User: How does a binder grip a surface that sets greasy side chains beside a run of glutamates? My target is a DUF7683 domain-containing protein from Leptospira, possibly just one domain of it, and I have a 73-residue minibinder.

Target: MALNEPEWLVRQLECFDKKTEELLYVRSLPKIDLSLLQTEWEQQADEPMIGAFEVTNRQIGFLSKLDPTLKFNFDRYDYFIGAVTNDWEKTVADGGFMGLFPPPIDL

Starting binder: RLPSRDEFTELVERGTKEEIKRAVTEAYRADPSGLILKSFAQILSQVTGIPIKRIRGNYDPRQLLEDFLEVLR

Predicted structure:
Amino acid sequence: MALNEPEWLVRQLECFDKKTEELLYVRSLPKIDLSLLQTEWEQQADEPMIGAFEVTNRQIGFLSKLDPTLKFNFDRYDYFIGAVTNDWEKTVADGGFMGLFPPPIDL
Amino acid sequence: RLPSRDEFTELVERGTKEEIKRAVTEAYRADPSGLILKSFAQILSQVTGIPIKRIRGNYDPRQLLEDFLEVLR
Repeated sequence: MALNEPEWLVRQLECFDKKTEELLYVRSLPKIDLSLLQTEWEQQADEPMIGAFEVTNRQIGFLSKLDPTLKFNFDRYDYFIGAVTNDWEKTVADGGFMGLFPPPIDL
Repeated sequence: RLPSRDEFTELVERGTKEEIKRAVTEAYRADPSGLILKSFAQILSQVTGIPIKRIRGNYDPRQLLEDFLEVLR
């Protein structure tokens, strides 16, 4: 379980045309612990992963376990893991990105 | 007041460019992390077919806002 990850955060697969760089579609992903995403993309524990994180052949196994219907064509498309919100009022009330992790405590 | 997801979809289908620009600007101001703005950009692109490109592997909410407003110019 990822601490402080709000319920309104939705992770999604984002597919772009490799040539035109157009967004072609998005697919909502099942809820995933942030720590698992951080491990798979080799990110630090303080990275909320709300930006775009590229999917390569290395991630196909991980993503297929989450959603076996996913299909990939890396010759034609680029894919990213991204984040959006499903509750805009709650996002604003929580402070958006700043609400995902508490600030470090100074010692 | 920010439109809901359904309200923004309707705004893209039936609203003026100025109404869309106002909603986009408010989305960024209300959530500088850009999560709401990113959702708006994806809705616009899927409804209209207008591409809103971004730098792959790098996410910058301010750059996204500028690109969104340029598309609406």

Model: It has to cover the nonpolar patches without stranding charged groups away from water. All the structures and binding effects here are computed, and none is measured.

The binder's third helix lies against the target's strands and helical Trp88, while the following loop reaches the target's acidic Glu21 and Glu22. Each trial alters the binder and is compared with the baseline, the best design so far.

User: The first trial is p.Lys53Glu, replacing a loop lysine that rests against the target's Glu21. Does predicted binding drop?

Model: Yes, it is predicted to drop, and the variant has no reliable pose. An added negative charge may be unwelcome beside the acidic loop, at least with these neighboring residues.

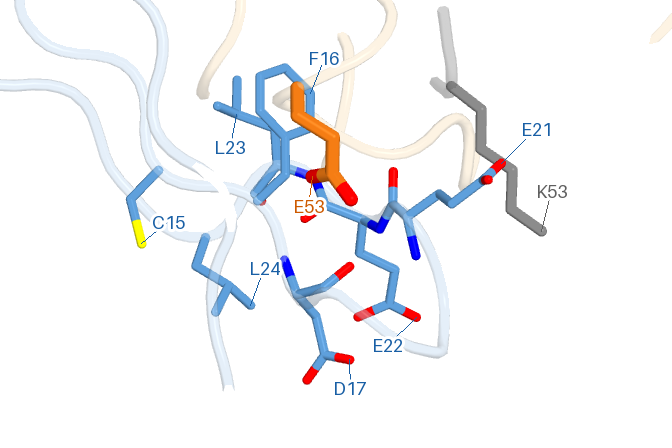
p.Lys53Glu overlaid on the baseline pose near target Glu21 and Glu22, with the old side chain gray, the new one orange and target residues blue. The close-ups each come from a single predicted structure, whose polar contacts are dashed; some don't hold up in repeat predictions, and the text doesn't count them.

User: Explain what p.Pro3Ser, p.Ser33Ile, p.Ile36Ala and p.Phe40Trp do together. On the target, Pro3 grazes Trp88, Ser33 hydrogen-bonds to the Phe97 backbone, Ile36 packs against Trp88 and Thr91, and Phe40 meets Trp88.

Model: They impair predicted binding and leave the placement uncertain. Isoleucine lacks serine's hydroxyl and alanine covers less of Trp88, but no single substitution can be blamed.

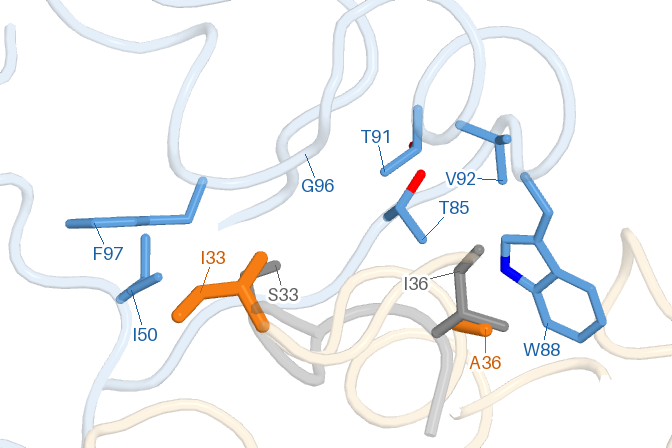
p.Ser33Ile and p.Ile36Ala overlaid on the baseline pose near target Trp88, Thr91 and Phe97.

User: Would ordering p.Ala30Ser, p.Asp31Glu, p.Ser39Gln and p.Arg54Glu be expected to give me a better binder? Ala30 touches the target's Val92, Asp31 brushes its Thr91, Gly96 and Phe97, Ser39 sits against its Trp88, and Arg54 against its Phe16.

Model: No, a far worse one is predicted, with no dependable pose. Crowding at position 39 or reversed charge near the acidic loop could contribute.

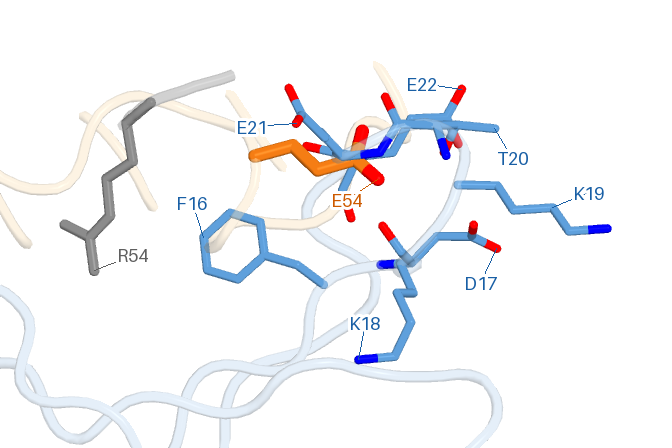
p.Arg54Glu overlaid on the baseline pose near target Phe16, Glu21 and Glu22.

User: Rank p.Arg1Met, p.Ile43Val, p.Gln46Met and p.Arg56Ala against the baseline. Arg1 and Gln46 have no lasting contacts. Ile43 touches the target's Trp88, and Arg56 forms a salt bridge with its Glu21 and leans on its Phe80.

Model: The baseline is expected to bind more strongly, and the variant's position is unresolved. Alanine cannot form that salt bridge and valine has less reach, so either may matter.

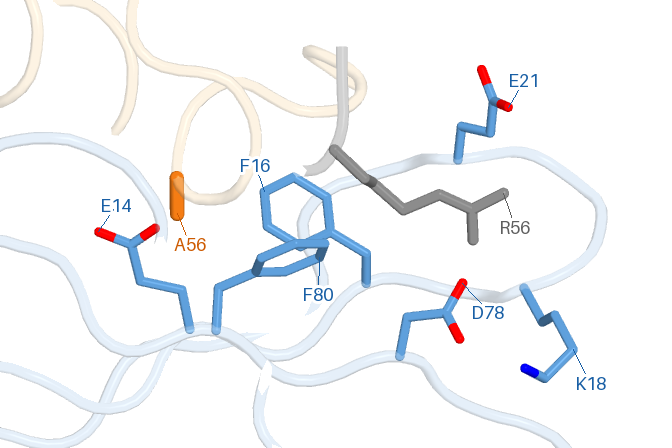
p.Arg56Ala overlaid on the baseline pose near target Glu21 and Phe80.

User: Do p.Pro3Leu, p.Ser33Lys, p.Ser39Ile and p.Lys53Glu reduce computed affinity? The old residues meet the target's Trp88 (lightly), Phe97, Trp88 again and Glu21, respectively.

Model: Yes, predicted affinity falls sharply, and no clear pose emerges. The loss exceeds that of p.Lys53Glu alone, so the others probably add to it, perhaps through bulk where serines sat.

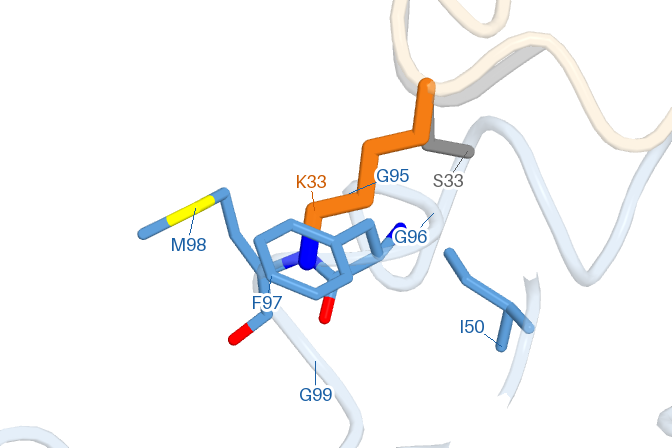
p.Ser33Lys overlaid on the baseline pose near target Gly96 and Phe97.

User: Are p.Ser4Val, p.Ala30Leu and p.Lys38Asp expected to make a better or worse binder? Ser4 skims the target's Trp88 and Ala30 touches its Val92. Lys38, in the third helix, forms a salt bridge with its Glu14 and lies against its Val84.

Model: A much worse one in the predictions, without a trustworthy pose. Aspartate would turn attraction to Glu14 into repulsion, a plausible cause that this trial does not isolate.

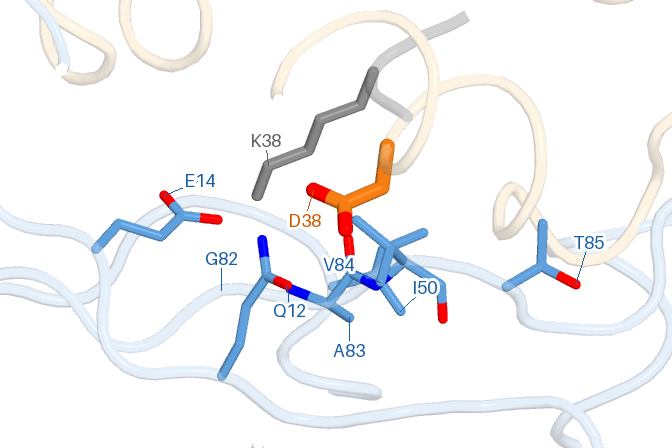
p.Lys38Asp overlaid on the baseline pose near target Glu14 and Val84.

User: Judge p.Ala30Arg, p.Ser39Glu and p.Lys53Glu, at positions facing the target's Val92, Trp88 and Glu21. Does modelled binding drop?

Model: Yes, computed binding drops steeply, and the docking is uncertain. Glutamate at 39 may force a larger, charged group into space suited to serine.

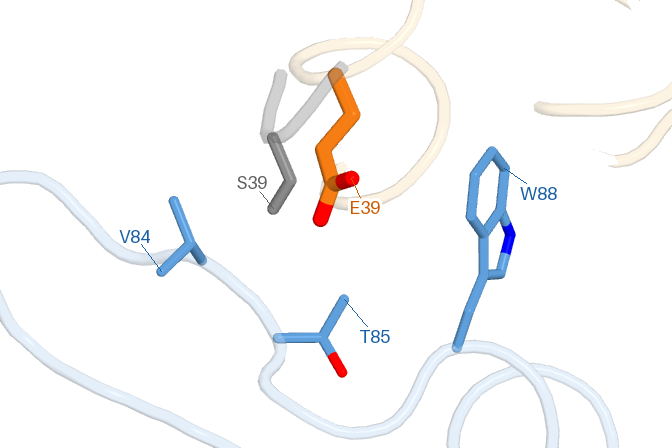
p.Ser39Glu near target Val84, Thr85 and Trp88.

User: What does p.Ala30Arg do alone? That alanine, in the second helix, touches the target's Val92.

Model: It leaves predicted binding about unchanged, so the starting design remains the baseline. Arginine still meets Val92, perhaps through its hydrocarbon stem while the charged tip stays in water. That points to the glutamates in the previous trial's loss.

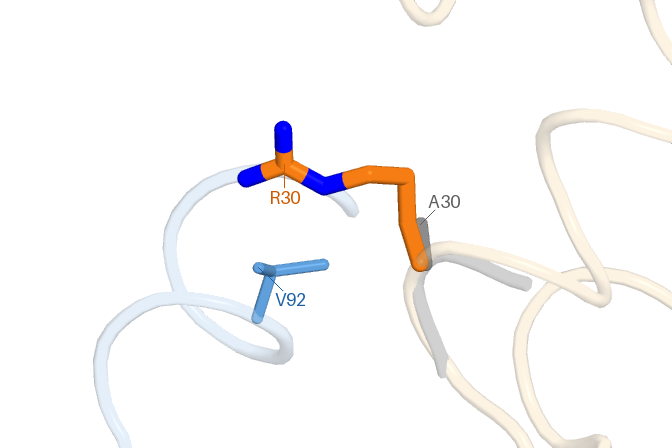
p.Ala30Arg beside target Val92.

User: Is a variant with p.Arg5Ala, p.Leu35Phe, p.Ile36Phe and p.Arg56Leu worth ordering? Leu35 nestles among the target's Trp8, Leu9, Ala83 and Val84. Arg5 and Ile36 touch its Trp88, and Arg56 pairs with its Glu21.

Model: No, it is predicted to be worse and has no settled pose. Rigid rings may fit poorly where branched side chains sat, and leucine gives up the salt bridge.

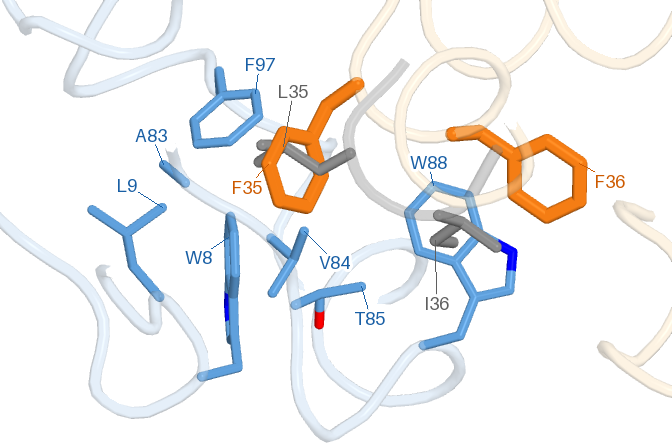
p.Leu35Phe and p.Ile36Phe near target Trp8, Leu9, Ala83 and Trp88.

User: Which is predicted to bind more strongly, the baseline or p.Ser39Arg with p.Lys53Gln and p.Arg54Met? The old residues contact the target's Trp88, Glu21 and Phe16, respectively.

Model: The baseline, by a wide predicted margin, and the variant cannot be placed reliably. Position 39 grows again while the loop loses positive charge, and either could hurt.

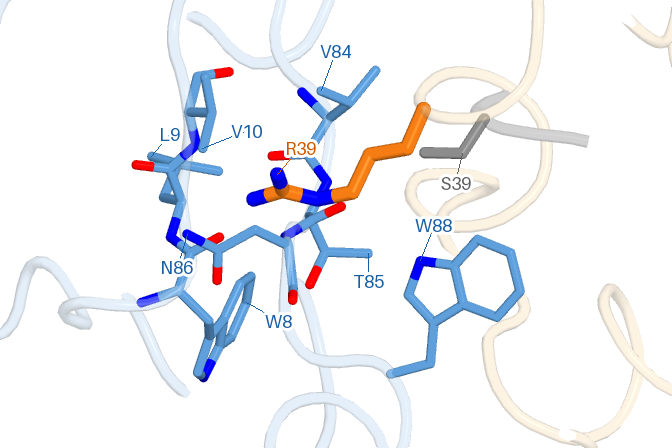
p.Ser39Arg overlaid on the baseline pose near target Thr85 and Trp88.

User: Do p.Phe40Tyr, p.Arg54Leu, p.Asn58Met and p.Tyr59Met reduce expected affinity? On the target, Phe40 meets Trp88, Arg54 meets Phe16, Asn58 grazes Ala52 and Tyr59 covers Gly51.

Model: Yes, modelled affinity falls, and the pose is doubtful. A flat ring can lie closely over glycine, which methionine may do less well, though the effects cannot be separated.

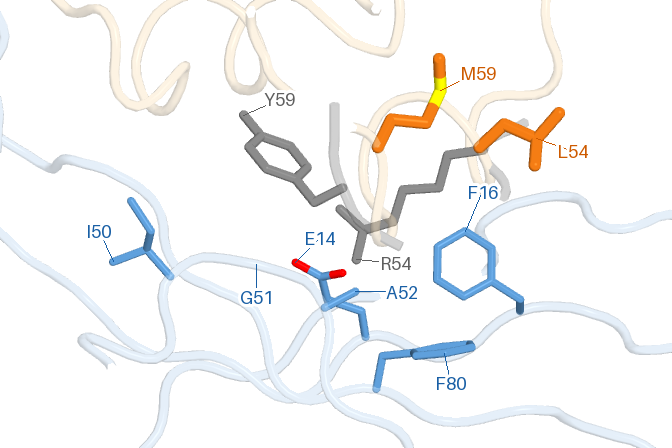
p.Tyr59Met and p.Arg54Leu near target Phe16, Gly51 and Ala52.

User: Is the binder predicted to be better or worse with just p.Ile36Asn? This third-helix isoleucine packs against the target's Trp88 and Thr91.

Model: Far worse by prediction, with no convincing pose. Asparagine is similar in size but polar, so the site probably needs a nonpolar surface. With the earlier alanine and phenylalanine variants, this hints that shape matters too.

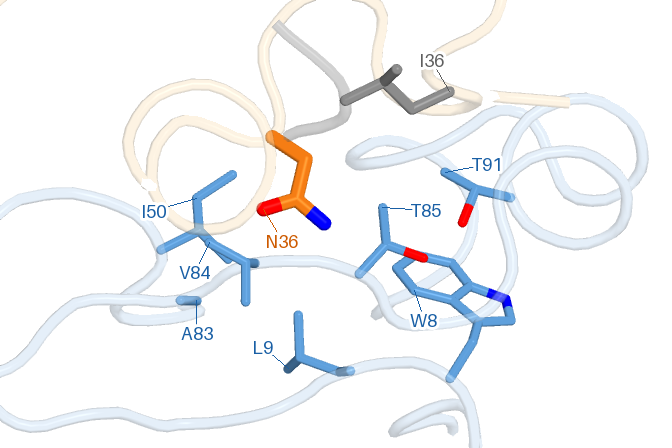
p.Ile36Asn overlaid on the baseline pose near target Thr85 and Thr91.

User: Judge p.Ala30Arg, p.Phe40Gln, p.Lys53Glu and p.Ile55Ala together. Ala30, Phe40 and Lys53 touch the target's Val92, Trp88 and Glu21, while Ile55 has no stable contact. Does computed binding drop?

Model: No, predicted binding climbs, and all four substitutions enter the baseline. Arg30 and Gln40 keep the contacts of the residues they replace. Glu53 now packs against the target's Leu23 with a backbone-to-backbone hydrogen bond, despite lying near its like-charged Glu14. Ala55 touches the target's Phe16 and forms a backbone hydrogen bond with its Glu21, and Arg54 gains a salt bridge to its Glu22.

The smaller residue at 55 may let the loop settle against the target's backbone, although no trial isolates it. Since p.Lys53Glu alone is predicted to be unfavorable, its effect appears to depend on context.

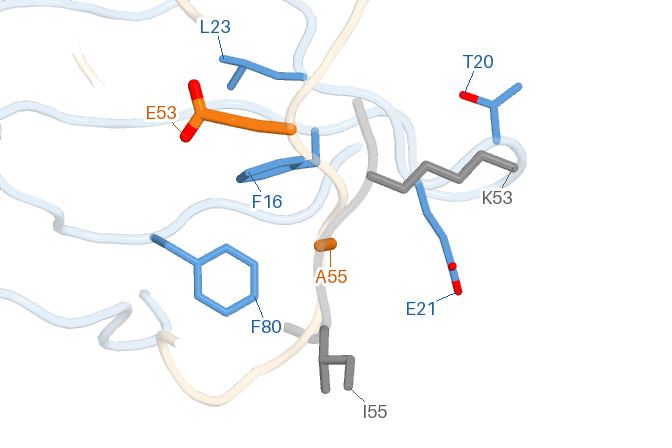
p.Lys53Glu and p.Ile55Ala near target Phe16, Glu21 and Leu23.

User: Explain the effect of p.Arg5Met, p.Leu35Phe, p.Ser39Asn and p.Arg54Gln on this baseline. On the target, Arg5 touches Trp88, and Leu35 sits among Trp8, Leu9, Ala83, Val84 and Thr85. Ser39 meets Trp88 and hydrogen-bonds to the Thr85 backbone, and Arg54 pairs with Glu22.

Model: They severely impair predicted binding, leaving no credible pose. Glutamine forfeits the salt bridge, and the larger residues at 35 and 39 may push the helix away.

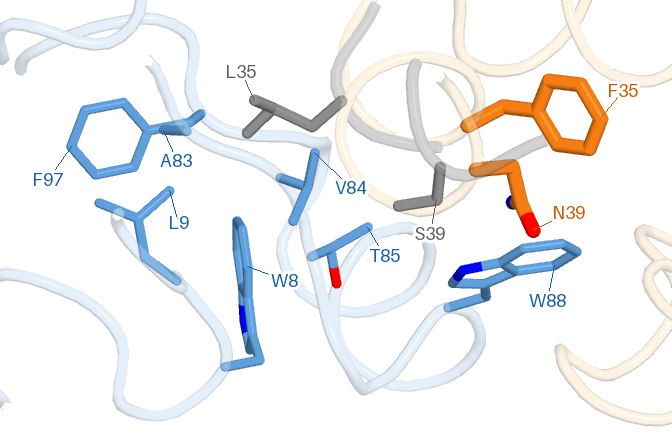
p.Leu35Phe and p.Ser39Asn overlaid on the baseline pose near target Trp8, Thr85 and Trp88.

User: Would ordering p.Pro3Met, p.Arg5Pro and p.Thr25Val be expected to get me a better binder? Pro3 brushes the target's Trp88, Arg5 packs against it from the first helix, and Thr25 has no regular contact.

Model: Yes, a better one is predicted, and all three are carried forward. Met3 still only brushes Trp88, Pro5 packs against it, and Val25 stays off the interface. These contacts do not explain the gain, though proline might steady the start of the helix.

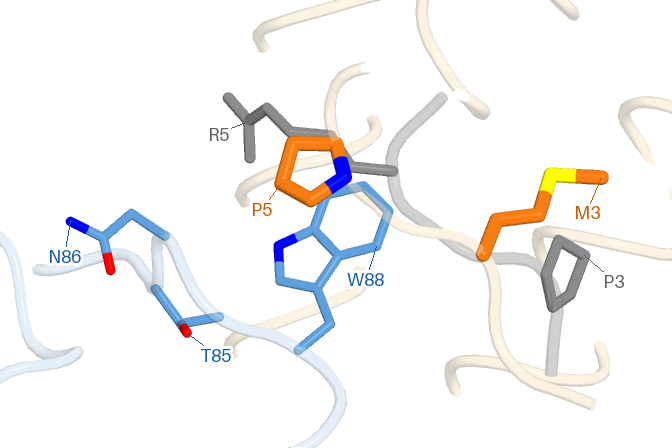
p.Arg5Pro and p.Pro3Met near target Asn86 and Trp88.

User: Rank p.Glu70Ala against the baseline. Glu70, in the fourth helix, makes no persistent target contact.

Model: The variant appears stronger in the predictions and becomes the baseline. Ala70 makes no persistent contact either, so any reason is indirect. Alanine favors helices, and losing a negative charge might suit an acidic target.

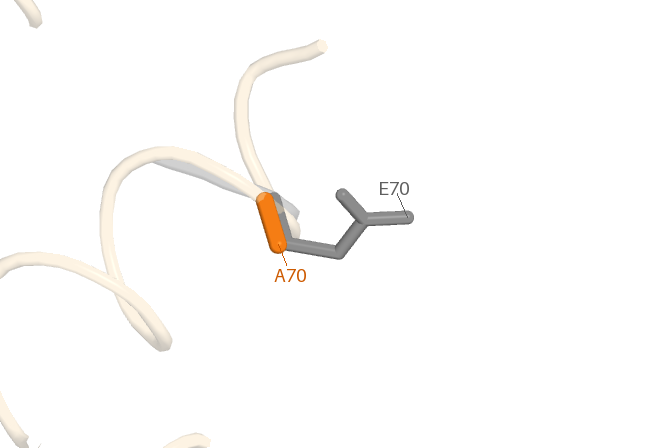
p.Glu70Ala, with no target residue close enough to be drawn.

User: Does p.Asp31Glu reduce modelled affinity? This loop aspartate only skims the target's Thr91, Gly96 and Phe97.

Model: Yes, expected affinity falls greatly, and the pose becomes unreliable. Such light contacts do not explain so large a loss. The charge is unchanged, so aspartate's shorter reach may matter for shaping the loop. This substitution may also have contributed to the loss in the third trial.

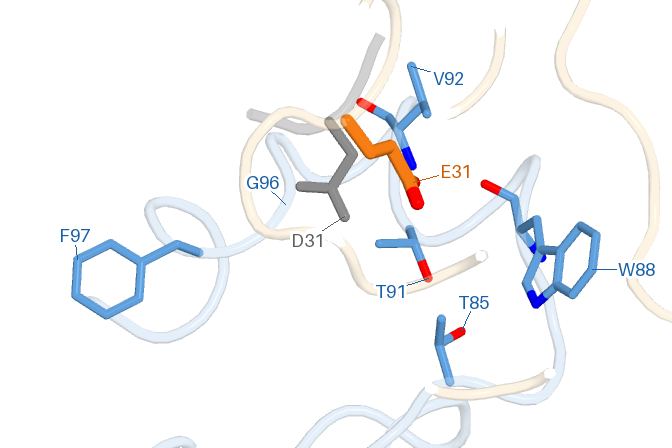
p.Asp31Glu overlaid on the baseline pose near target Thr91, Gly96 and Phe97.

User: Which design is best overall?

Model: The one carrying p.Pro3Met, p.Arg5Pro, p.Thr25Val, p.Ala30Arg, p.Phe40Gln, p.Lys53Glu, p.Ile55Ala and p.Glu70Ala. Its predicted binding is far better than the starting design's, and its interface is modelled with confidence.

Final binder: RLMSPDEFTELVERGTKEEIKRAVVEAYRRDPSGLILKSQAQILSQVTGIPIERARGNYDPRQLLEDFLAVLR

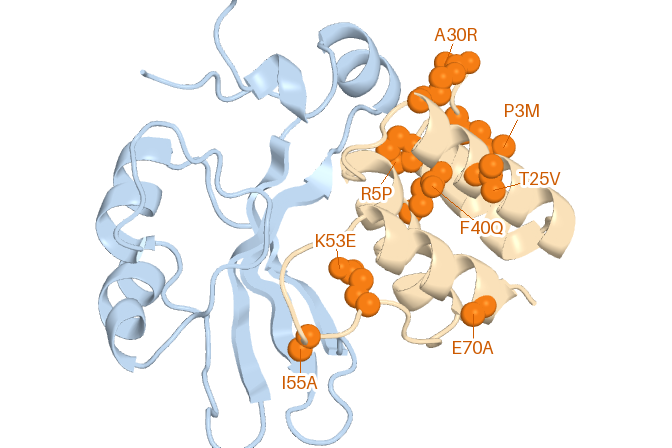
The whole final complex, with the target pale blue, the binder pale orange and side chains that differ from the start as orange spheres.

User: What does this target want from a binder?

Model: The predictions favor enclosing the target's Trp88, here with the binder's Leu2, Pro5, Phe8, Ile36, Ser39, Gln40 and Ile43. Position 36 suits a branched nonpolar side chain, while 40 need not be aromatic. The binder's Leu35 fills the patch at the target's Trp8, Leu9, Ile50 and Ala83, and its small Ser39 hydrogen-bonds to the target's Thr85 backbone.

Around that core, they favor positive binder residues at 38 and 54, paired with the target's Glu14 and Glu22, and a loop with small Ala55 that bonds to the target's backbone at Glu21 and Leu23. The binder's Ser33 and Tyr59 cover the target's Phe97 and Gly51.

The clearest things to avoid in the binder are polar asparagine at 36 and lengthening Asp31, each predicted to be strongly unfavorable alone. Enlarging Ser39, placing a ring at 35 or removing the positive charge at 38 or 54 also looks risky, though that evidence comes only from combined substitutions.